A protein surface that mixes exposed leucines with charged side chains poses a double problem: a binder must cover the hydrocarbon without stripping water from charges that it cannot pair. The site studied here, on the large subunit of a bacterial methylmalonyl-CoA mutase, was a largely helical surface of this kind, and the binder was a 122-residue nanobody.

Target sequence: MTFNQPPPYSPRVVMAKTSLDGHWRGITIVEHALREAGFEIVLLGMATRDEIMSAVIQEDPDLVGLNVGGRLDLVLSLVDEIAKLESPPPVIVGGIITPSAKRTLEALGVDAFPPGSKLTSIVEAAKRLTNFN

Starting nanobody: QVQLQESGGGLVQAGGSLRLSCAASGTLSNIILMGWYRQAPGKEREFVATIFSSGRKAYADSVKGRFTISRDNAKNTVYLQMNSLKPEDTAVYYCAVIILSSRPTSDDNIYWGQGTQVTVSS

Computed backbone of the complex, before any changes:
């Protein structure tokens, strides 16, 4: 008896901006790199805290990617709220991130990618955090 | 504007205990977390422990099981109980508060205390 192979699994990533700044090109470049690596992307663009949380609950993603522009407070509020979920997805953060903010995020288990970070490093982190090859 | 005052540092032998306190004053609405960081000579400042306004706590792996963070909401004071101290815990310990701002800024909205020295002798 033979049966069909299961379809290839594509981890799902919810991506959003928490900032009012105009750094949309950086998030779309990351989105494109992740799609080429085999990830399924739900891109919210610029979204409120409540919209991001609704999308995380609704989509049940394997990873959440946030683009921040000086709003560490909003990112930490989201990280805390996501951590309360029964099966919380890992979070990565990119954008304008001071060295102090990077150390804070990483100490809380959030991978942080300031400007100038390599796309390959971001893709590698996403693969590691989702156990995807 | 937020003012932070740490206390409770000092010299202690390895295996000993210390309790740090951080009293917060000023405009304290919308606190997301209060926490402790430390900086040893020649090293970067590192996360130690935090308590979110929700009550959820997080610790650096190097201090789990030895350090306990707690908060007295009535006094707006956060505490760090440090047990089984090791020489590698020697550092200046900083209190930090992060507040959710209604106005966008580029400053990360982190407020720091002046630090308290902890020295653990072998």
């Amino acid at each position: 008896m033979t049966f069909n192979q299961p379809p290839p699994y594509s981890p799902r990533v919810v991506m959003a901006k928490t900032s009012l700044d105009g750094h949309w090109r950086g998030i779309t470049i990351v989105e494109h790199a992740l799609r080429e690596a085999g990830f399924e992307i739900v891109l919210l663009g610029m979204a409120t805290r409540d919209e991001i949380m609704s999308a995380v609950i609704q989509e049940d993603p394997d990873l959440v990617g946030l683009n921040v522009g000086g709003r560490l407070d909003l990112v930490l509020s989201l990280v805390d709220e996501i951590a309360k979920l029964e099966s919380p997805p890992p979070v990565i953060v990119g954008g304008i991130i001071t060295p102090s903010a990077k150390r804070t995020l990483e100490a809380l288990g959030v991978d942080a990618f300031p400007p100038g970070s390599k796309l390959t490093s971001i893709v590698e982190a996403a693969k590691r955090l989702t156990n995807f090859n | 504007q937020v003012q932070l005052q740490e206390s409770g540092g000092g010299l202690v032998q390895a295996g000993g205990s210390l309790r740090l306190s951080c009293a917060a004053s000023g405009t304290l609405s919308n606190i997301i977390l209060m926490g402790w960081y430390r900086q040893a000579p020649g090293k970067e400042r590192e996360f130690v422990a935090t308590i979110f306004s929700s009550g959820r706590k997080a610790y650096a792996d190097s201090v789990k099981g030895r350090f306990t963070i707690s908060r007295d909401n009535a006094k707006n004071t956060v505490y760090l109980q440090m047990n089984s101290l090791k020489p590698e815990d020697t550092a200046v310990y900083y209190c930090a508060v992060i507040i959710l701002s209604s106005r966008p800024t580029s400053d990360d909205n982190i407020y720091w205390g002046q630090g308290t020295q902890v020295t653990v002798s072998s």

Residues are numbered sequentially along each chain, not by an antibody scheme. All structures and effects on binding came from computational prediction, and none was measured.

In the starting model, the nanobody's CDR3 loop lay over target Arg71 to Leu74, CDR1 reached target Leu76 and Ser77, and CDR2 surrounded target Asp80. Each variant was made from, and compared with, the current lead, initially this starting design.

## Variant 1: CDR2 and CDR3

R56L/S102G/D107E left predicted binding about the same and was not kept. Binder Leu56 gave up the arginine's salt bridge to target Asp80 but reached target Leu108, while binder Ser53 and Ser54 made new hydrogen bonds to that aspartate. The backbone of binder Gly102 bonded to target Asp73, and Glu107 found no lasting partner. These gains and losses may have cancelled.

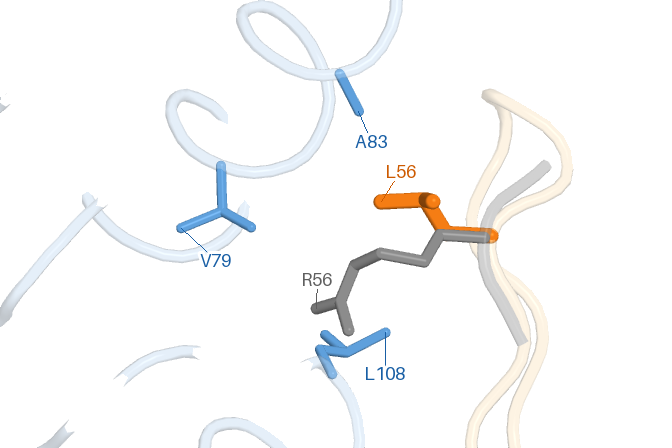
R56L near target Val79, Ala83 and Leu108, with the old binder laid onto the new pose, the old side chain gray, the new one orange and target residues blue. Dashes in these pictures mark polar contacts in a single prediction; the description keeps to bonds found in a majority of the models.

## Variant 2: position 100

L100K produced a large predicted loss. Binder Leu100 had rested against target Asp73 and Leu74, and with lysine the nanobody could no longer be placed reliably. Although a nearby aspartate might seem to invite a cation, this position appeared to need the leucine's nonpolar surface.

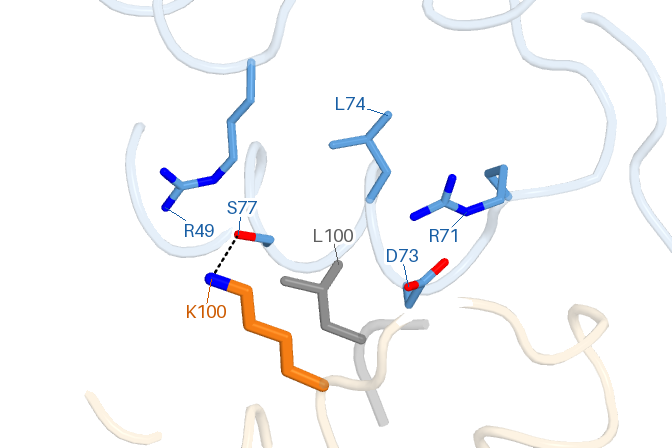
L100K with target Arg49, Arg71, Asp73, Leu74 and Ser77.

## Variant 3: CDR1 and CDR2

L33Y/S54I/A58F was strongly disfavored by the calculation, and its pose was uncertain. Isoleucine lacks the hydroxyl with which binder Ser54 had bonded to target Asp80. The aromatic rings replaced smaller side chains that had grazed target Leu76 and Leu108. A lost hydrogen bond, crowding or both could have been responsible.

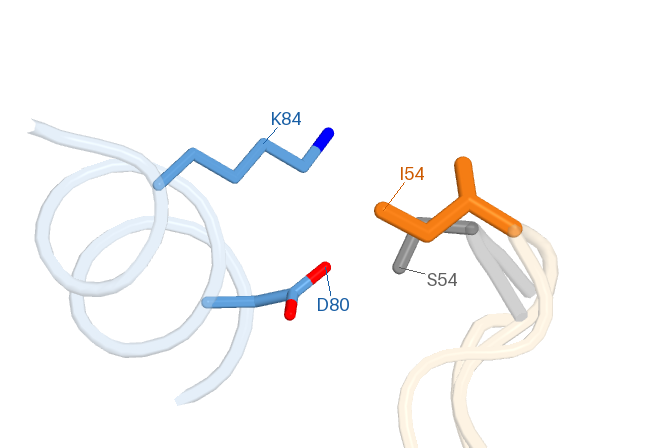
S54I beside target Asp80 and Lys84, with the variant laid onto the earlier design's pose.

## Variant 4: positions 52, 53 and 56

F52L/S53P/R56L gave a large predicted gain and became the current lead. Binder Leu52, Leu56 and Thr50 all reached target Leu108, and binder Leu33 settled against target Leu76. Target Asp80 lost its salt bridge but gained contact with binder Pro53 and a backbone hydrogen bond from binder Ser54.

Covering the leucines while keeping the carboxylate paired plausibly explained the gain. R56L had brought no net benefit with different companions in variant 1, so the credit belonged to the combination.

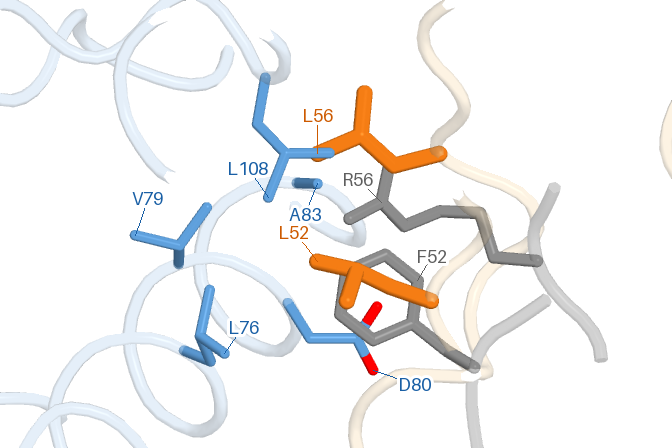
F52L and R56L with target Leu76, Val79, Asp80, Ala83 and Leu108.

## Variant 5: positions 52, 98 and 104

With L52P/I98F/P104F, predicted affinity decreased sharply. No dependable pose emerged. The replaced residues had all touched the target: binder Leu52 at its Asp80 and Leu108, Ile98 at its Asp73 and Leu76, and Pro104 at its Arg71. Adding one proline and removing another may have reshaped both loops.

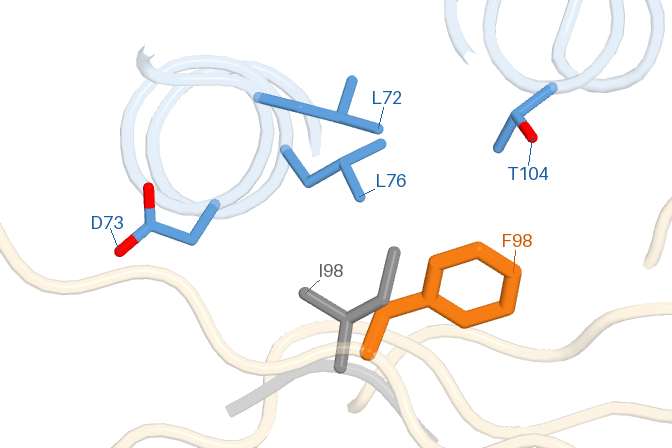
I98F near target Leu72, Asp73, Leu76 and Thr104, with the variant laid onto the earlier design's pose.

## Variant 6: two amides and an isomer

I32N/L56I/L100N scored far below the current lead. Binder Asn32 formed hydrogen bonds to target Ser77 and the Asp73 backbone, but binder Asn100 lost target Leu74, and binder Ile56 lost target Leu108. Hydrogen bonds that merely replace those to water often gain little, and these apparently could not repay the lost nonpolar contact.

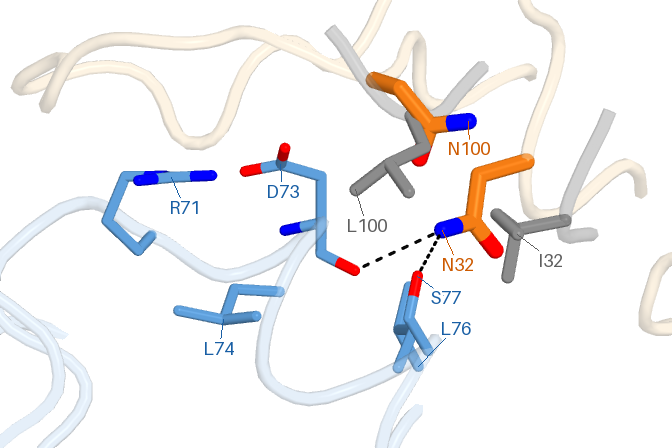
I32N and L100N with target Arg71, Asp73, Leu74, Leu76 and Ser77.

## Variant 7: CDR1 and CDR3

N30R/S101L/D107G made no appreciable predicted difference and was set aside. Binder Arg30 gained a hydrogen bond to target Ser77 but approached the like charge of target Arg49, perhaps an even trade. Binder Leu101 kept the serine's bonds to target Arg71 and Asp73, which ran through the backbone and needed no hydroxyl.

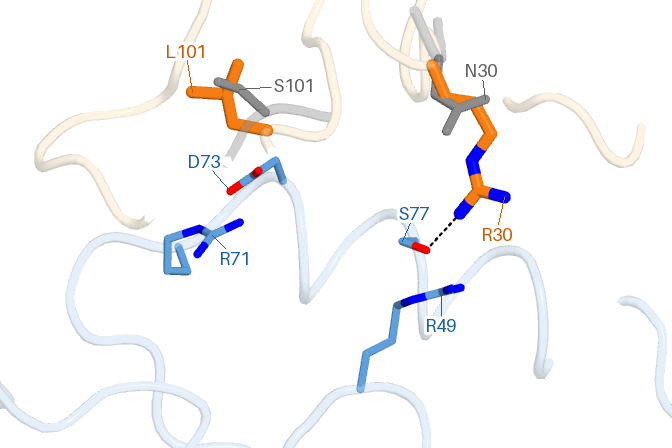
S101L and N30R with target Arg49, Arg71, Asp73 and Ser77.

## Variant 8: the base of CDR3

I99L/N109G/I110L was predicted to strengthen binding and was carried forward. The contacts did not readily explain this. Binder Gly109 lost the asparagine's hydrogen bond to target Asp73, while the new leucines stayed at or beyond the edge of the interface. Elsewhere, binder Pro104 gained target Gly70 and binder Ile98 left target Leu76. The loop may have settled more comfortably as a whole.

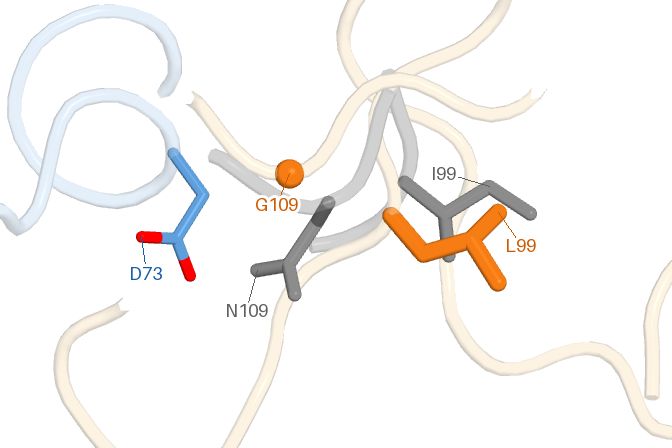
I99L and N109G with target Asp73.

## Variant 9: positions 57, 100 and 101

A large predicted loss followed K57T/L100F/S101W. Binder Phe100 still met target Asp73 and Leu74 and added Ser77, so broader contact was no guarantee of a better fit. Binder Trp101 lay against target Arg71, but the backbone bond to that arginine disappeared, as did its contact with binder Pro104. Binder position 57 remained peripheral, making the adjacent bulky rings the likelier cause.

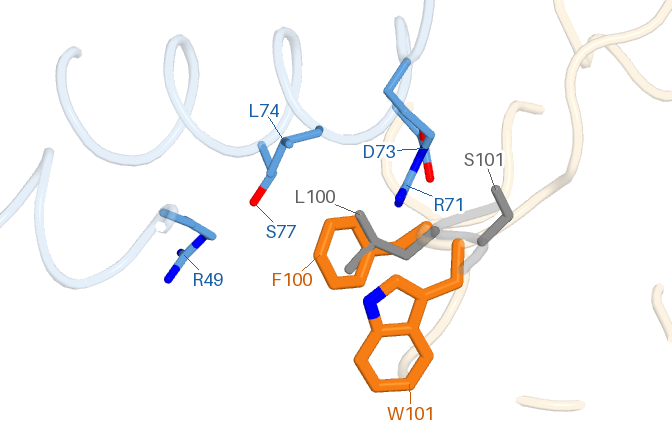
L100F and S101W with target Arg49, Arg71, Asp73, Leu74 and Ser77.

## Variant 10: position 58

A58G increased predicted affinity and became the current lead. Removing the methyl group loosened this residue's own contact with target Ala107 and Leu108, while binder Thr50 gained target Thr104. The smaller, more flexible residue may have let its neighbour sit closer to the helix.

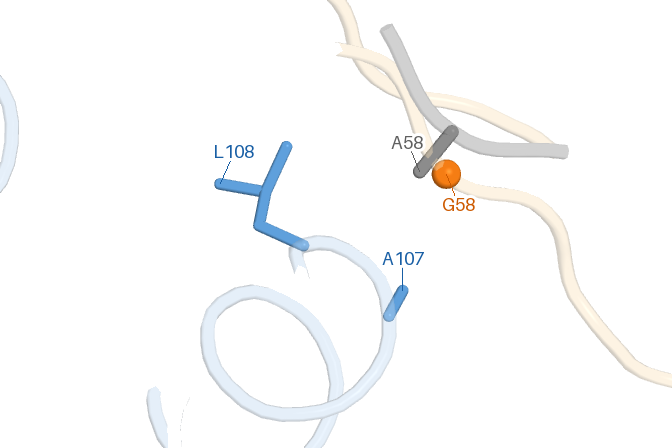
A58G with target Ala107 and Leu108.

## Variant 11: positions 50, 57 and 100

T50I/K57W/L100K was predicted to weaken binding. Binder Ile50 added contact with target Ala107, and binder Trp57 only skimmed the surface. Binder Lys100 abandoned target Asp73 and Leu74 and lay near the positive charge of target Arg49. Given variant 2, the lysine was the likeliest liability, and it could have masked a benefit elsewhere.

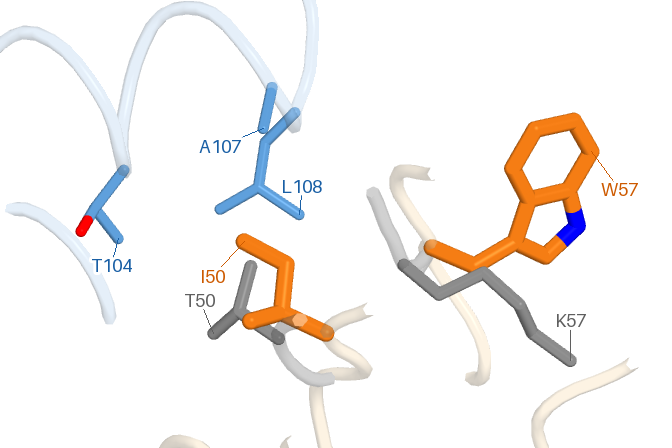
T50I and K57W with target Thr104, Ala107 and Leu108.

## Variant 12: positions 53, 100 and 102

P53S/L100K/S102T scored below the current lead. Binder Ser53 bonded to target Asp80 through both backbone and side chain, but binder Lys100 again approached target Arg49. Binder Thr102 made no lasting contact, and its neighbour Ser101 lost the bond to target Asp73. The added hydrogen bonds in CDR2 seemingly could not offset the disturbance in CDR3.

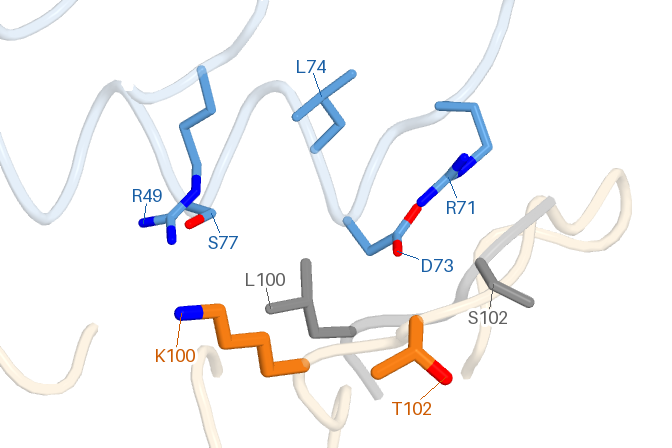
L100K and S102T with target Arg49, Arg71, Asp73, Leu74 and Ser77.

## Variant 13: three leucines

The calculation strongly disfavored L33V/L56M/L100P. Binder Val33 still touched target Leu76, and binder Met56 kept target Leu108 while exchanging Ala83 for Val79. Binder Pro100, however, lost target Leu74 and only brushed Asp73. Proline's short reach and constrained backbone probably contributed, although binder Leu52 also parted from target Leu76.

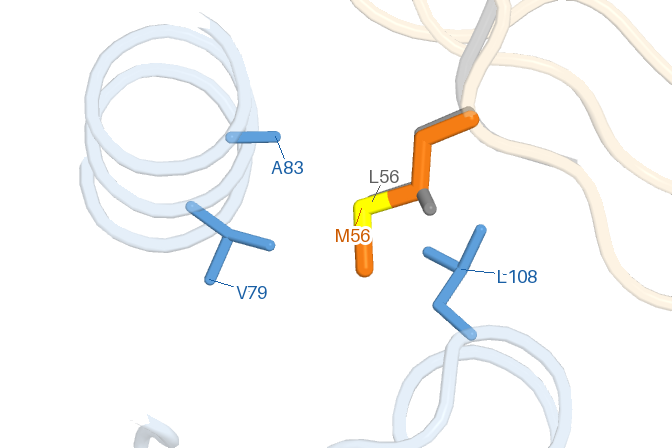
L56M with target Val79, Ala83 and Leu108.

## Variant 14: position 103

R103E left predicted affinity essentially unchanged and was not adopted. Both side chains made only glancing contact with target Arg71. Reversing a charge beside an arginine might have been expected to help, but this position was probably too exposed to water for the attraction to matter.

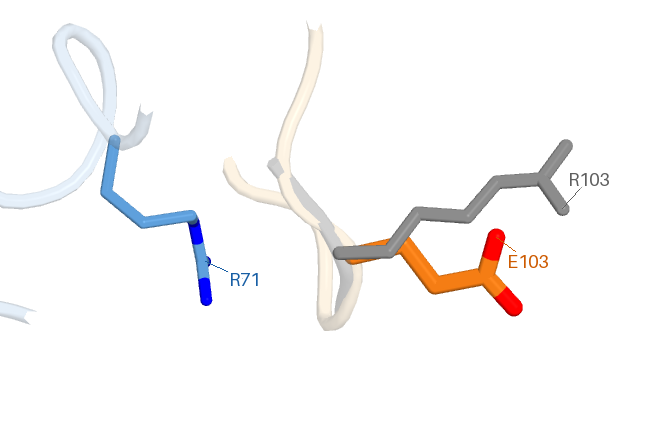
R103E with target Arg71.

## Variant 15: positions 52, 54 and 100

L52I/S54D/L100A brought a steep predicted loss. The pose shifted, and each mutation removed an interaction. Binder Ile52 no longer reached target Leu108, and binder Ala100 lost target Asp73 and Leu74. Binder Asp54 confronted target Asp80 with a like charge where serine had offered hydrogen bonds. The separate costs could not be distinguished.

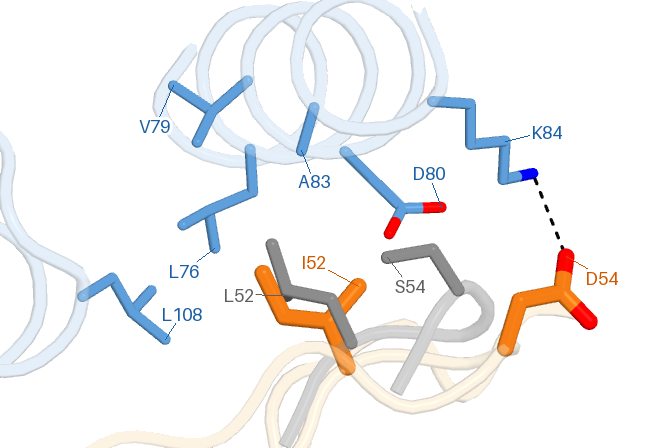
L52I and S54D with target Leu76, Val79, Asp80, Ala83, Lys84 and Leu108.

## Variant 16: position 101

S101G scored about level with the current lead, which was retained. Binder Gly101 kept the backbone bond to target Asp73, though not the one to Arg71. Together with the leucine in variant 7, this suggested that the serine side chain itself contributed little.

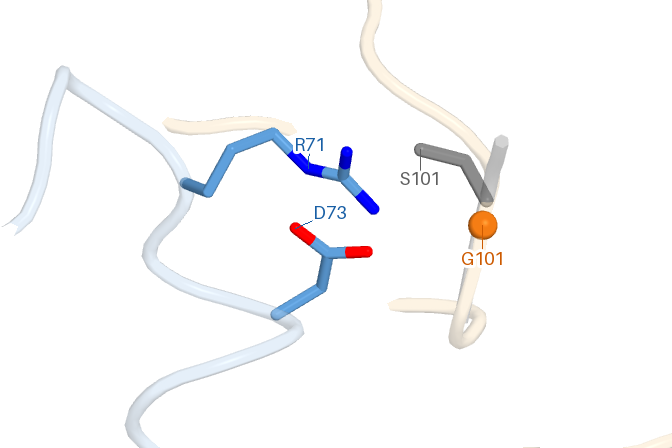
S101G with target Arg71 and Asp73.

## Variant 17: position 59

Y59V was neutral in the calculation and was not kept. Binder Tyr59 had only grazed target Ala107, and valine made no persistent contact, so there was presumably little to lose.

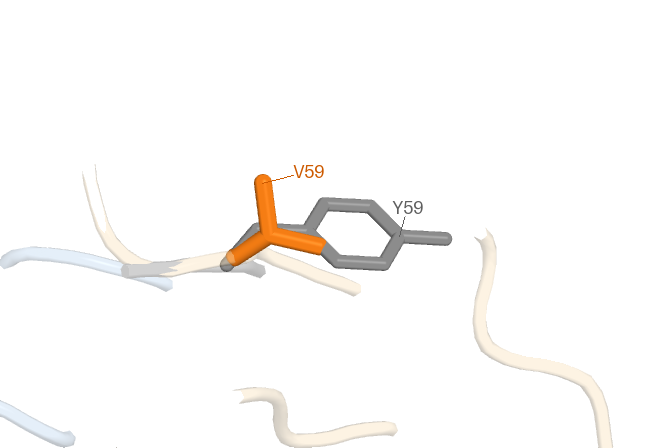
Y59V, with no target residue close enough to be drawn.

## The resulting design

The best design overall was variant 10, which carried F52L/S53P/R56L/A58G/I99L/N109G/I110L. It scored far above the starting nanobody, and its interface was modelled with confidence.

Final nanobody: QVQLQESGGGLVQAGGSLRLSCAASGTLSNIILMGWYRQAPGKEREFVATILPSGLKGYADSVKGRFTISRDNAKNTVYLQMNSLKPEDTAVYYCAVILLSSRPTSDDGLYWGQGTQVTVSS

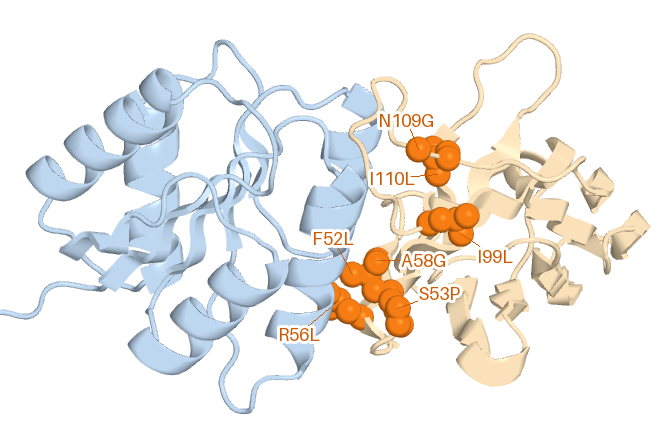
The whole final complex, with the target pale blue, the binder pale orange and the side chains that differ from the start as orange spheres.

The predictions favored aliphatic cover for the target's leucines and neutral hydrogen bond donors for its aspartates. In the binder's CDR2, this meant Leu52 and Leu56, alongside Thr50, over target Leu108, with binder Pro53 and Ser54 at target Asp80 and a glycine at position 58. The original salt bridge was dispensable. Binder Ile32 and Leu33 covered target Leu76.

In CDR3, the predictions favored leucine at binder position 100, against target Asp73 and Leu74. Every variant that replaced it fared worse, although only lysine was tested alone. Binder position 101 worked through its backbone and tolerated glycine or leucine, while changes at binder positions 59 and 103 mattered little.

The predictions argued against like charges facing target Arg49 from position 100 or target Asp80 from position 54. On the weaker evidence of combined mutations, they also disfavored adding aromatic bulk within the interface and trading its aliphatic contacts for polar ones.